# Tuning a minibinder against a Mov34/MPN/PAD-1 family protein

The target is a Mov34/MPN/PAD-1 family protein from Sphingomonadaceae, or possibly one domain of it. Its binding site combines helical surface, both nonpolar and charged, with neighbouring loops.

Target sequence: MAVILSSCIKAELLDWASKAGTEEVCGLLLGQGNEVEQAVLTQNVAESRTRHFEIDPKALLAANKASRSGGPQIVGYFHSHPDPVEPVPSDMDIASAANDGRYWLIIGCGEVKAWLPRPDGDGKIEAFEPVAIIEG

Starting minibinder, 75 residues: MRIDELIELLEKRYRVRDSNGGIVIDEEDLKAFGERIEKYGDENTYVVYLGNYKLILYYDPDEELYYVLQRYFIQ

Predicted structure:
């Protein structure tokens, strides 16, 4: 199981996270299937941006409309964990995740890690499975 | 469509569990539905608070359907 992510996009994610100081960055991953073609930085609209992320609803709507009109698909999401938090899904991330087949890329401690929600028998997300990143 | 009509629609979709982008809302979350419902902007987008979840919804008037754009756990 793998997600394809160019070194250019990986560098963008790392750069955005490093420049945000103590705040989480977040955004959308656009492309097809398991290939990320573009990362879109969005405004983090959470009340406490140092501990949480929420993707700007306007960006979510725009990406959804573009996808339905034959544009790129939403293949995943990204957010960062400010130092010293590792790029591992939190309990809050797991509780928020949907069974939608979309990748979660988490940036932390100078690394980018990829994850995919794993549903239980009732369809509720119980964990995130690690996903290999193939740099293209 | 009015908010009470949205609540009824979500309750019906709760019983139909398997669709891409469908909402799975347990009964406890539905009981909290009316506490915090906010229209977001001018594009038929709503923020709805159900139990410990914050839902971002879009109403498409042409299809007459509600789409869940995202959900967040906010405990």
């Amino acid at each position: 199981m793998a997600v394809i992510l160019s070194s250019c996009i990986k560098a963008e994610l790392l750069d955005w996270a490093s420049k945000a100081g103590t705040e989480e960055v977040c955004g959308l991953l656009l492309g097809q299937g398991n290939e990320v073609e573009q990362a879109v930085l969005t405004q983090n609209v959470a009340e406490s941006r140092t501990r949480h992320f929420e993707i700007d609803p306007k960006a979510l709507l725009a990406a959804n409309k573009a996808s339905r009109s034959g544009g790129p698909q939403i293949v995943g999401y990204f957010h960062s964990h400010p130092d010293p938090v590792e790029p591992v899904p939190s309990d809050m991330d797991i509780a928020s995740a949907a069974n939608d087949g979309r990748y979660w890329l988490i940036i932390g401690c100078g690394e980018v890690k990829a994850w995919l929600p794993r549903p239980d028998g009732d369809g509720k997300i119980e964990a995130f499975e690690p996903v290999a990143i193939i740099e293209g | 469509m009015r908010i009470d009509e949205l609540i009824e629609l979500l309750e019906k979709r709760y019983r139909v569990r398997d669709s891409n982008g469908g909402i799975v809302i347990d009964e406890e979350d539905l009981k909290a539905f009316g506490e915090r419902i906010e229209k977001y902007g001018d594009e038929n987008t709503y923020v709805v608070y159900l139990g410990n979840y914050k839902l971002i919804l879009y109403y498409d008037p042409d299809e007459e359907l509600y789409y869940v754009l995202q959900r967040y756990f906010i405990q």

At the outset, the binder's strands meet two stretches of the target, Glu54 to Lys65 and Met92 to Ala98. Every effect described here comes from comparing predicted interfaces, so structures and outcomes alike are computed, not measured. Each mutant is made from the best design so far and judged against it.

## p.Tyr40Arg and p.Leu69Lys

What happens when positive charges replace a tyrosine in the binder's first strand and a leucine in its fourth? Predicted binding is greatly reduced. Binder Tyr40 originally rests on target Pro57, and binder Leu69 on target Leu60, Leu61 and Asn64. The mutant cannot be placed reliably. Charges probably suit this largely nonpolar patch poorly, though neither mutation can be blamed alone.

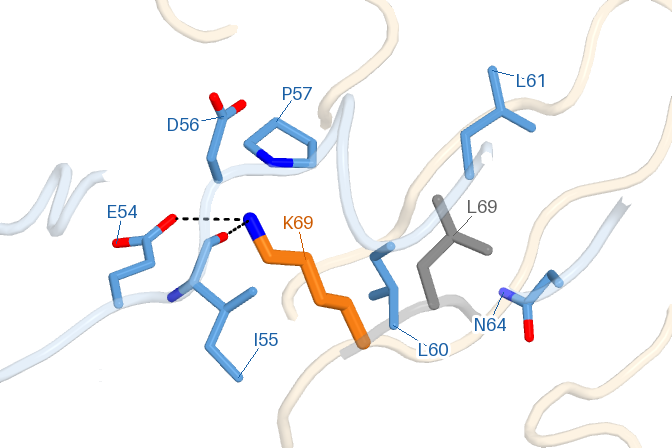
The p.Leu69Lys site, with the old side chain gray, the new one orange and target residues, including Leu60, Leu61 and Asn64, blue. Here and below, any dashes link polar atoms that lie close in one sampled model; the text follows the consensus of the predictions, so the two can differ.

## p.Lys54His

Can histidine stand in for lysine in the third strand? Predicted binding is reduced. The binder's Lys54 lies against the target's Glu54 and forms a salt bridge with it, whereas the mutant's position on the target is uncertain. Histidine is shorter and mostly uncharged, so it is unlikely to sustain that pairing.

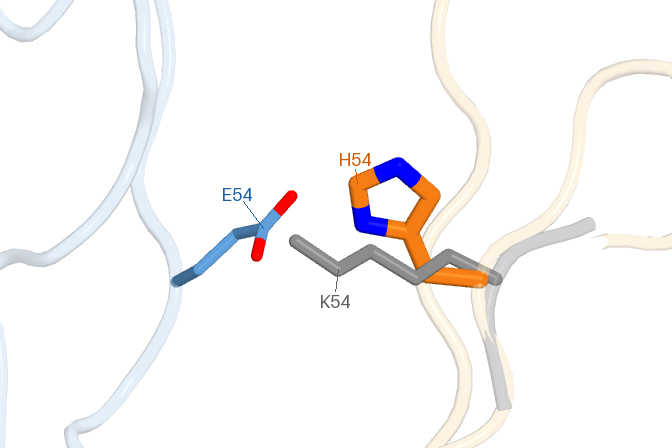
The p.Lys54His mutation beside target Glu54.

## p.Tyr53His and p.Gln70Met

How does the binder fare with histidine in the third strand and methionine in the fourth? Predicted binding is improved, and both mutations are carried forward. Where binder Tyr53 only grazes target Ala95, histidine hydrogen-bonds to that residue's backbone. Binder Met70 keeps glutamine's contact with target Leu60 and adds target Tyr77, a plausible fit for a flexible, nonpolar chain. Either change, or both, could account for the gain.

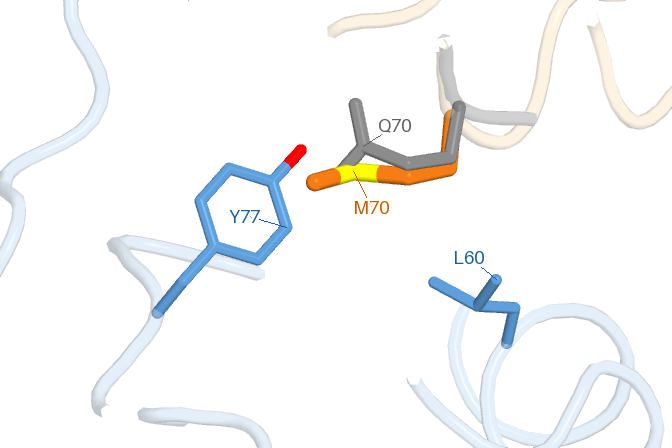
The p.Gln70Met mutation with target Leu60 and Tyr77.

## p.Leu69Phe

What does an aromatic ring do in place of this fourth-strand leucine? It leaves predicted binding sharply reduced. Leucine sits against the target's Leu60, Leu61 and Asn64, while phenylalanine yields no trustworthy arrangement. Both are hydrophobic, which suggests that size and shape also matter here.

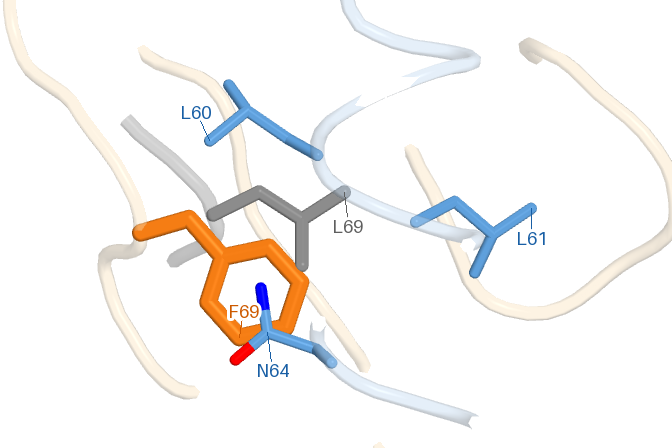
Target Leu60, Leu61 and Asn64 around p.Leu69Phe.

## p.Tyr72Thr

What follows when a fourth-strand tyrosine shrinks to threonine? Predicted binding is greatly reduced. Binder Tyr72 lies against target Glu54 and hydrogen-bonds to the backbone of target Ile55. With threonine, no dependable complex emerges. It retains a hydroxyl group but probably lacks the reach and broad surface of the ring.

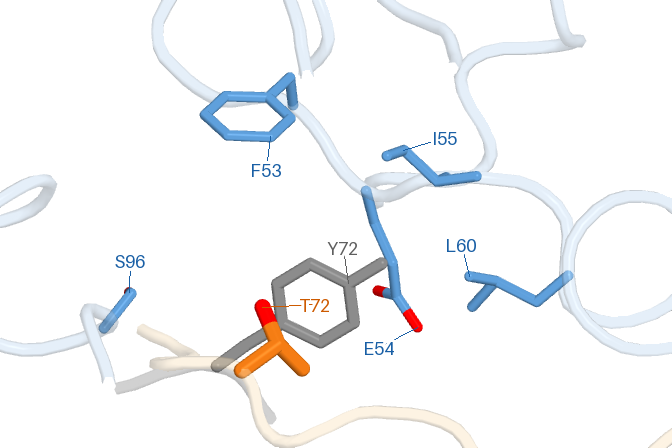
The p.Tyr72Thr mutation near target Phe53, Glu54 and Ile55.

## p.Arg71Ile

How does a branched hydrocarbon compare with arginine in the fourth strand? With isoleucine, predicted binding is reduced. Arginine hydrogen-bonds to the backbone of target Ser96 and Ala97; isoleucine, whose side chain has no donors, merely brushes Ser96. Elsewhere, binder Tyr58 gains contact with target Arg68, and binder Lys54 loses its packing against target Glu54. The missing hydrogen bonds are a likely cost.

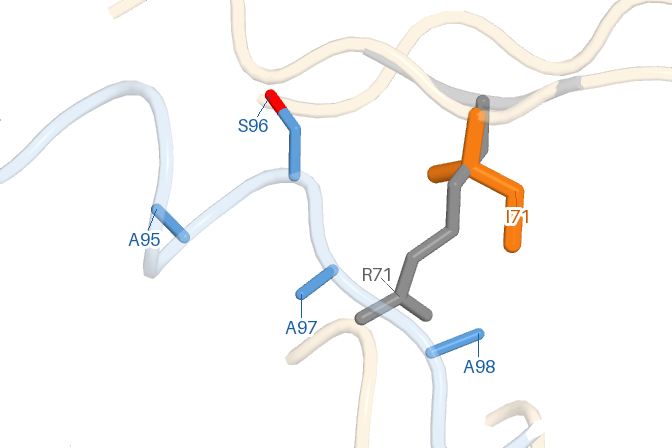
The p.Arg71Ile mutation alongside target Ala95 to Ala98.

## p.His53Phe and p.Lys54Tyr

What if neighbouring third-strand positions take phenylalanine and tyrosine? Predicted binding is reduced. Binder Phe53 loses histidine's hydrogen bond to target Ala95. Binder Tyr54 still lies against target Glu54, and both it and binder Tyr40 now hydrogen-bond to that glutamate, but the salt bridge is gone. Neutral bonds may not replace a charge pair, although the two mutations cannot be separated.

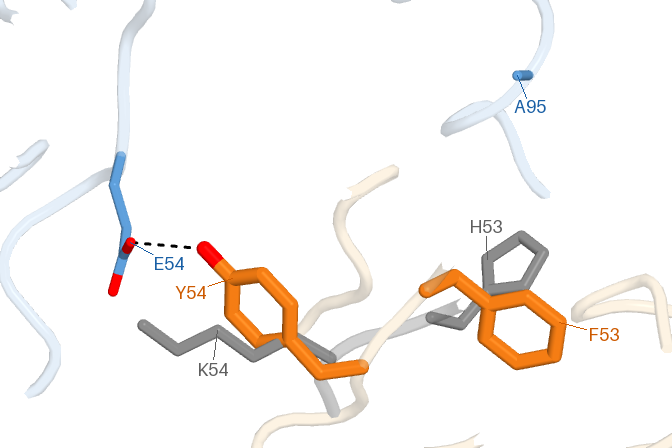
The p.Lys54Tyr and p.His53Phe mutations with target Glu54 and Ala95.

## p.Lys12Ala and p.Gly22Ala

Do alanines in the first helix and a loop make a difference? Predicted binding is essentially unchanged, and neither is kept. Binder position 12 loses its contact with target Asp122, while binder position 22 has no lasting contact in either form. The lysine's contact therefore seems dispensable.

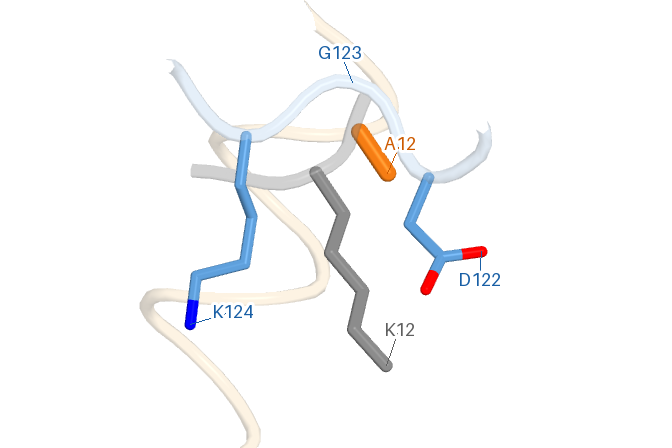
The p.Lys12Ala mutation near target Asp122, Gly123 and Lys124.

## p.His53Thr and p.Tyr72Leu

What comes of threonine in the third strand together with leucine in the fourth? Predicted binding is strongly reduced. Binder His53 and Tyr72 hydrogen-bond to the target backbone at Ala95 and Ile55, respectively; the mutant's contacts are too uncertain to describe. Leucine lacks tyrosine's ring and hydroxyl, so the result fits the earlier loss at that position, but replacing histidine may contribute.

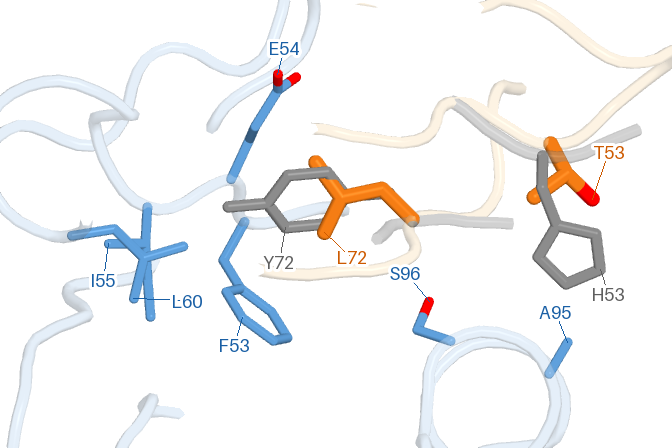
The p.Tyr72Leu and p.His53Thr mutations with target residues including Glu54, Ile55 and Ala95.

## p.Ser19Asn

Does exchanging a loop serine for asparagine matter? Predicted binding stays about the same, so serine remains. Both small polar residues only skim the target's Gln73, and the amide adds no evident interaction.

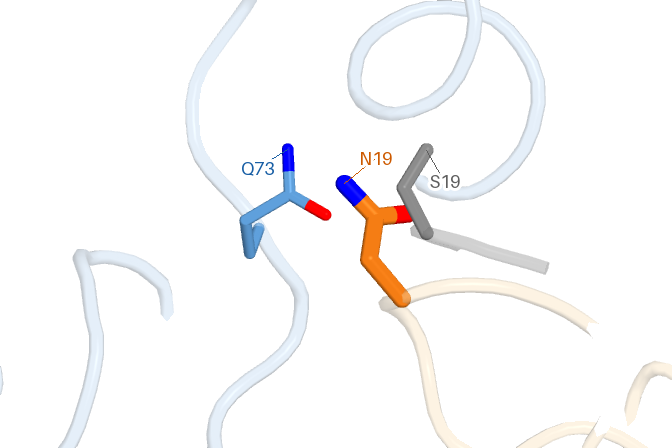
Target Gln73 beside p.Ser19Asn.

## p.Lys12Asn and p.Leu69Ile

How does the design respond to asparagine in the first helix and leucine's isomer in the fourth strand? Its predicted binding is reduced. Binder Ile69 keeps target Leu60 and Asn64 but loses Leu61. Binder position 12 switches from target Asp122 to Lys124, and binder Asp42 gains a salt bridge with target Lys58. Branching nearer the backbone may spoil the fit at position 69, though this mutant does not isolate that effect.

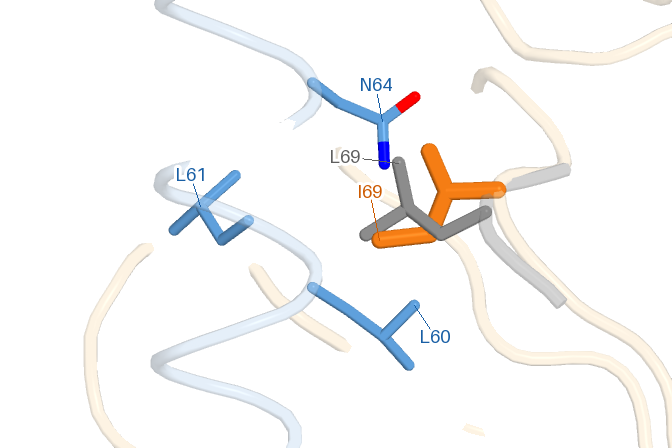
The p.Leu69Ile mutation against target Leu60, Leu61 and Asn64.

## p.Arg13His and p.Arg71Glu

What if arginines in the first helix and fourth strand become histidine and glutamate? Predicted binding is reduced. Binder position 13 makes no persistent contact either way. Binder Glu71 touches target Ala98 but cannot donate arginine's hydrogen bonds to the backbone of target Ser96 and Ala97, a plausible source of the loss.

The binder also shifts. Its Asn20 and His53 lose hydrogen bonds to target Arg102 and Ala95, and its Lys54 loses packing against target Glu54. New hydrogen bonds, from binder Tyr40 to target Glu54 and between the backbones of binder Phe73 and target Ser96, apparently do not compensate.

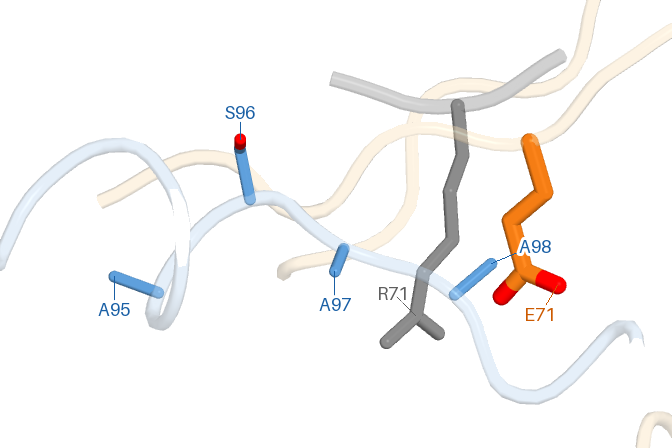
The p.Arg71Glu mutation alongside target Ala95 to Ala98.

## p.Glu11Trp and p.Met70Trp

What do tryptophans bring to the first helix and fourth strand? Predicted binding is reduced. Binder Trp70 retains target Leu60 and Tyr77 and also reaches target Phe53, Ile55 and Trp104. Binder position 11 loses faint contact with target Gly123 and Lys124, and a backbone hydrogen bond from binder Asn20 to target Arg102 disappears. The contacts do not clearly explain the result: touching more of the target is no guarantee of improvement.

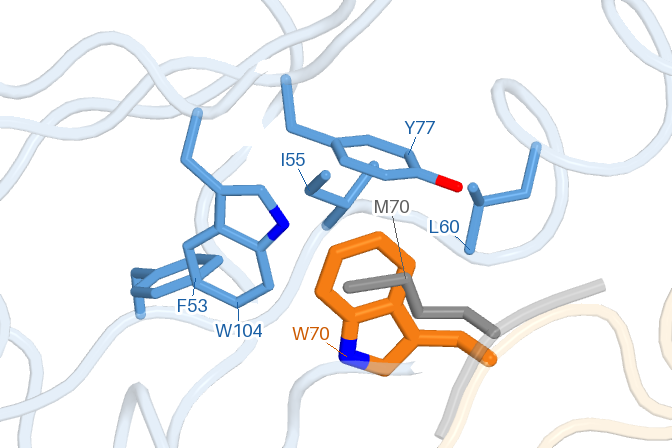
The p.Met70Trp mutation among target Phe53, Ile55, Leu60, Tyr77 and Trp104.

## p.Arg15Leu and p.Glu43Asp

What is the effect of leucine in one loop and a shorter acid in another? Predicted binding is roughly unchanged, and the pair is not retained. Binder Leu15 grazes target Asn99, where arginine has no stable partner. Binder Asp43 trades glutamate's packing against target Leu61 for light contact with target Lys58 and Leu61. The bond between binder Asn20 and target Arg102 is lost again, suggesting that it matters little.

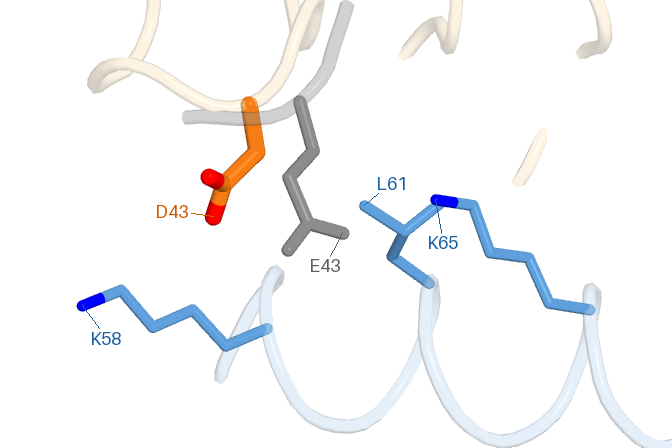
The p.Glu43Asp mutation near target Lys58, Leu61 and Lys65.

## p.Thr45Ile

What happens when a second-strand threonine becomes isoleucine? Predicted binding is improved, making this the best design so far. Threonine scarcely reaches the target's Leu61, whereas isoleucine nestles against its Pro57, Lys58 and Leu61. The larger nonpolar side chain probably covers this helix better while keeping the branching that suits a strand. Binder Tyr40 and Tyr67 also gain hydrogen bonds to target Asp56 and Arg68, as binder Asn20 and His53 lose theirs to target Arg102 and Ala95.

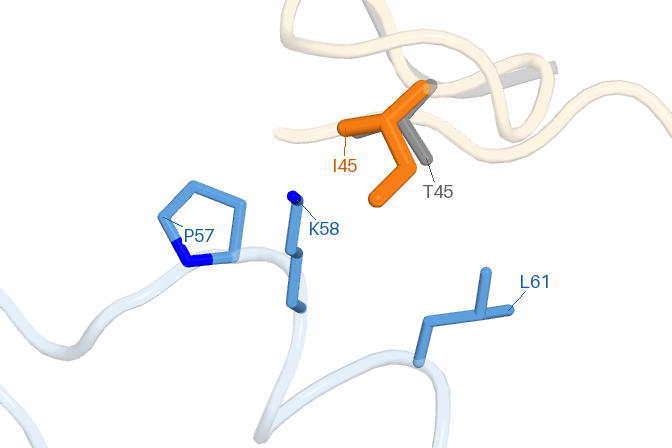
Target Pro57, Lys58 and Leu61 around p.Thr45Ile.

## p.Lys54Asn

Can a short, neutral amide serve in place of the third-strand lysine? Predicted binding is greatly reduced. Asparagine loses both the packing and the salt bridge with target Glu54. Binder Tyr72 also loses its contacts with target Glu54 and Ile55, so the lysine may help hold this whole part of the interface together.

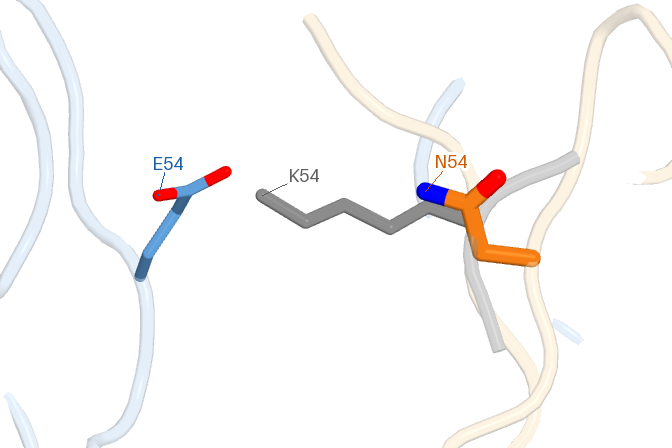
The p.Lys54Asn mutation with target Glu54.

## p.Glu43Asp and p.Leu69Lys

How do the loop aspartate and fourth-strand lysine behave together? Predicted binding is sharply reduced. Either acid at binder position 43 just brushes target Lys58 and Leu61. Binder Lys69 keeps target Asn64, loses target Leu60 and Leu61, and brings its positive charge close to target Arg68. The binder moves, and that arginine loses its salt bridge with binder Glu63 and its contacts with binder Tyr67. Lysine is the likelier cause, since the aspartate is tolerated in an earlier pairing.

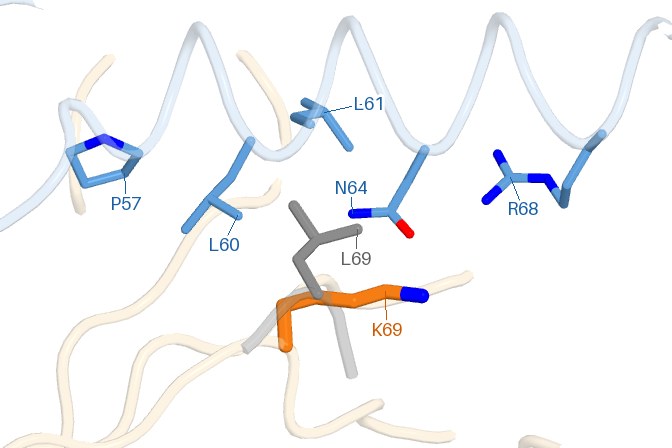
The p.Leu69Lys mutation with target residues including Leu60, Leu61, Asn64 and Arg68.

## p.Asp18Pro and p.Tyr58Phe

What results from putting proline in a loop and removing a hydroxyl from the third strand? Predicted binding is improved, and both mutations are kept. Unlike aspartate, which has no consistent contact, binder Pro18 lightly touches target Tyr77, Ala98, Asp100 and Arg102. Binder Phe58 meets target Leu61 and Lys65 just as tyrosine does. Proline may stiffen the loop, and phenylalanine may suit its nonpolar neighbour, but their contributions remain unresolved.

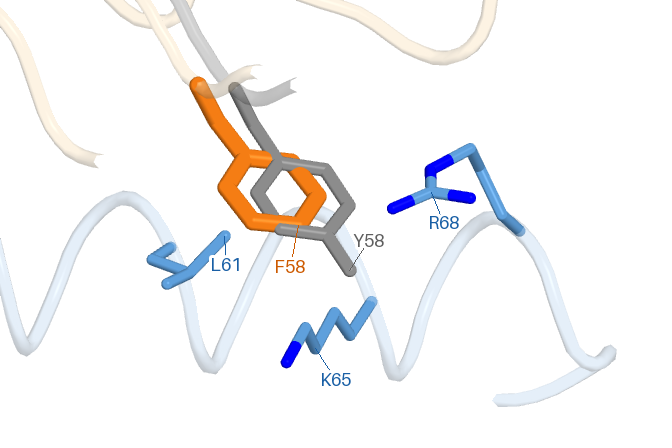
The p.Tyr58Phe mutation beside target Leu61, Lys65 and Arg68.

## p.Leu10Ser

What does serine do in place of a first-helix leucine? It leaves predicted binding about the same, and leucine stays. Neither residue has a sustained contact with the target. Elsewhere, binder Asp4 gains a salt bridge with target Lys124 and binder His53 regains its hydrogen bond to target Ala95, while binder Arg71 loses a hydrogen bond to target Ala95 and packing against target Ser96. These changes may offset one another.

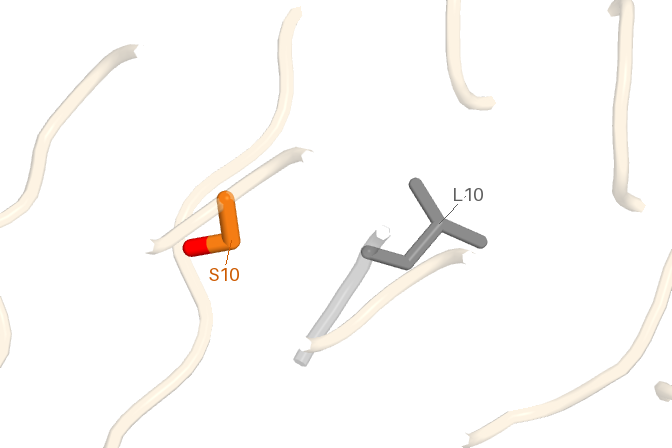
The p.Leu10Ser mutation, with the old binder laid onto the new pose and no target residue near enough to draw.

## The resulting design

The best design overall carries p.Asp18Pro, p.Thr45Ile, p.Tyr53His, p.Tyr58Phe and p.Gln70Met. Its predicted binding is greatly improved over the start, and its interface is modelled with confidence.

Final sequence: MRIDELIELLEKRYRVRPSNGGIVIDEEDLKAFGERIEKYGDENIYVVYLGNHKLILFYDPDEELYYVLMRYFIQ

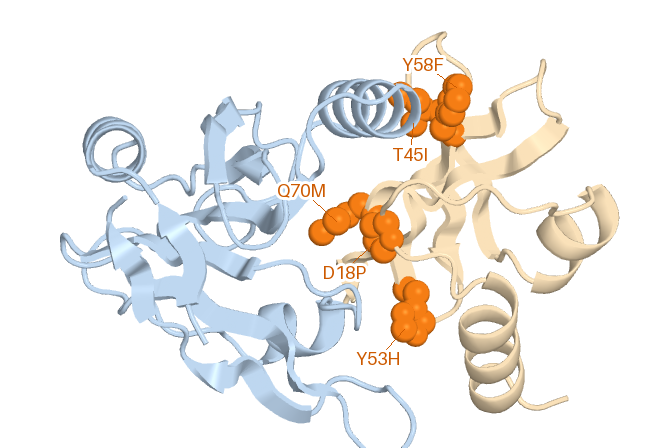
The whole final complex, with the target pale blue, the binder pale orange and side chains that differ from the start as orange spheres.

## What this target wants from a binder

The predictions favor well-fitted nonpolar side chains over the target's Pro57, Leu60 and Leu61. On the binder, that means leucine at position 69 and isoleucine at 45, the only improvement traced to a single mutation. Binder Met70 and Phe58 share this surface, though their gains come jointly with His53 and Pro18, respectively.

Around that patch, the predictions favor long side chains with polar tips: binder Lys54 to pair with target Glu54, binder Tyr72 to reach the backbone of target Ile55, and binder Arg71 to bond to the target backbone from Ala95 to Ala97. In the final model, binder Asp60, Glu63 and Tyr67 also engage target Arg68, and binder Phe73 rests on target Met92 and Ala95, although no mutant tests these binder positions.

The changes to avoid, by these predictions, are an aromatic ring at binder position 69, probably also a positive charge or altered branching there, and loss of the binder's Lys54, Arg71 or Tyr72. Tryptophan at position 70 is suspect, while the changes tried at positions 10, 15, 19 and 22 show little effect.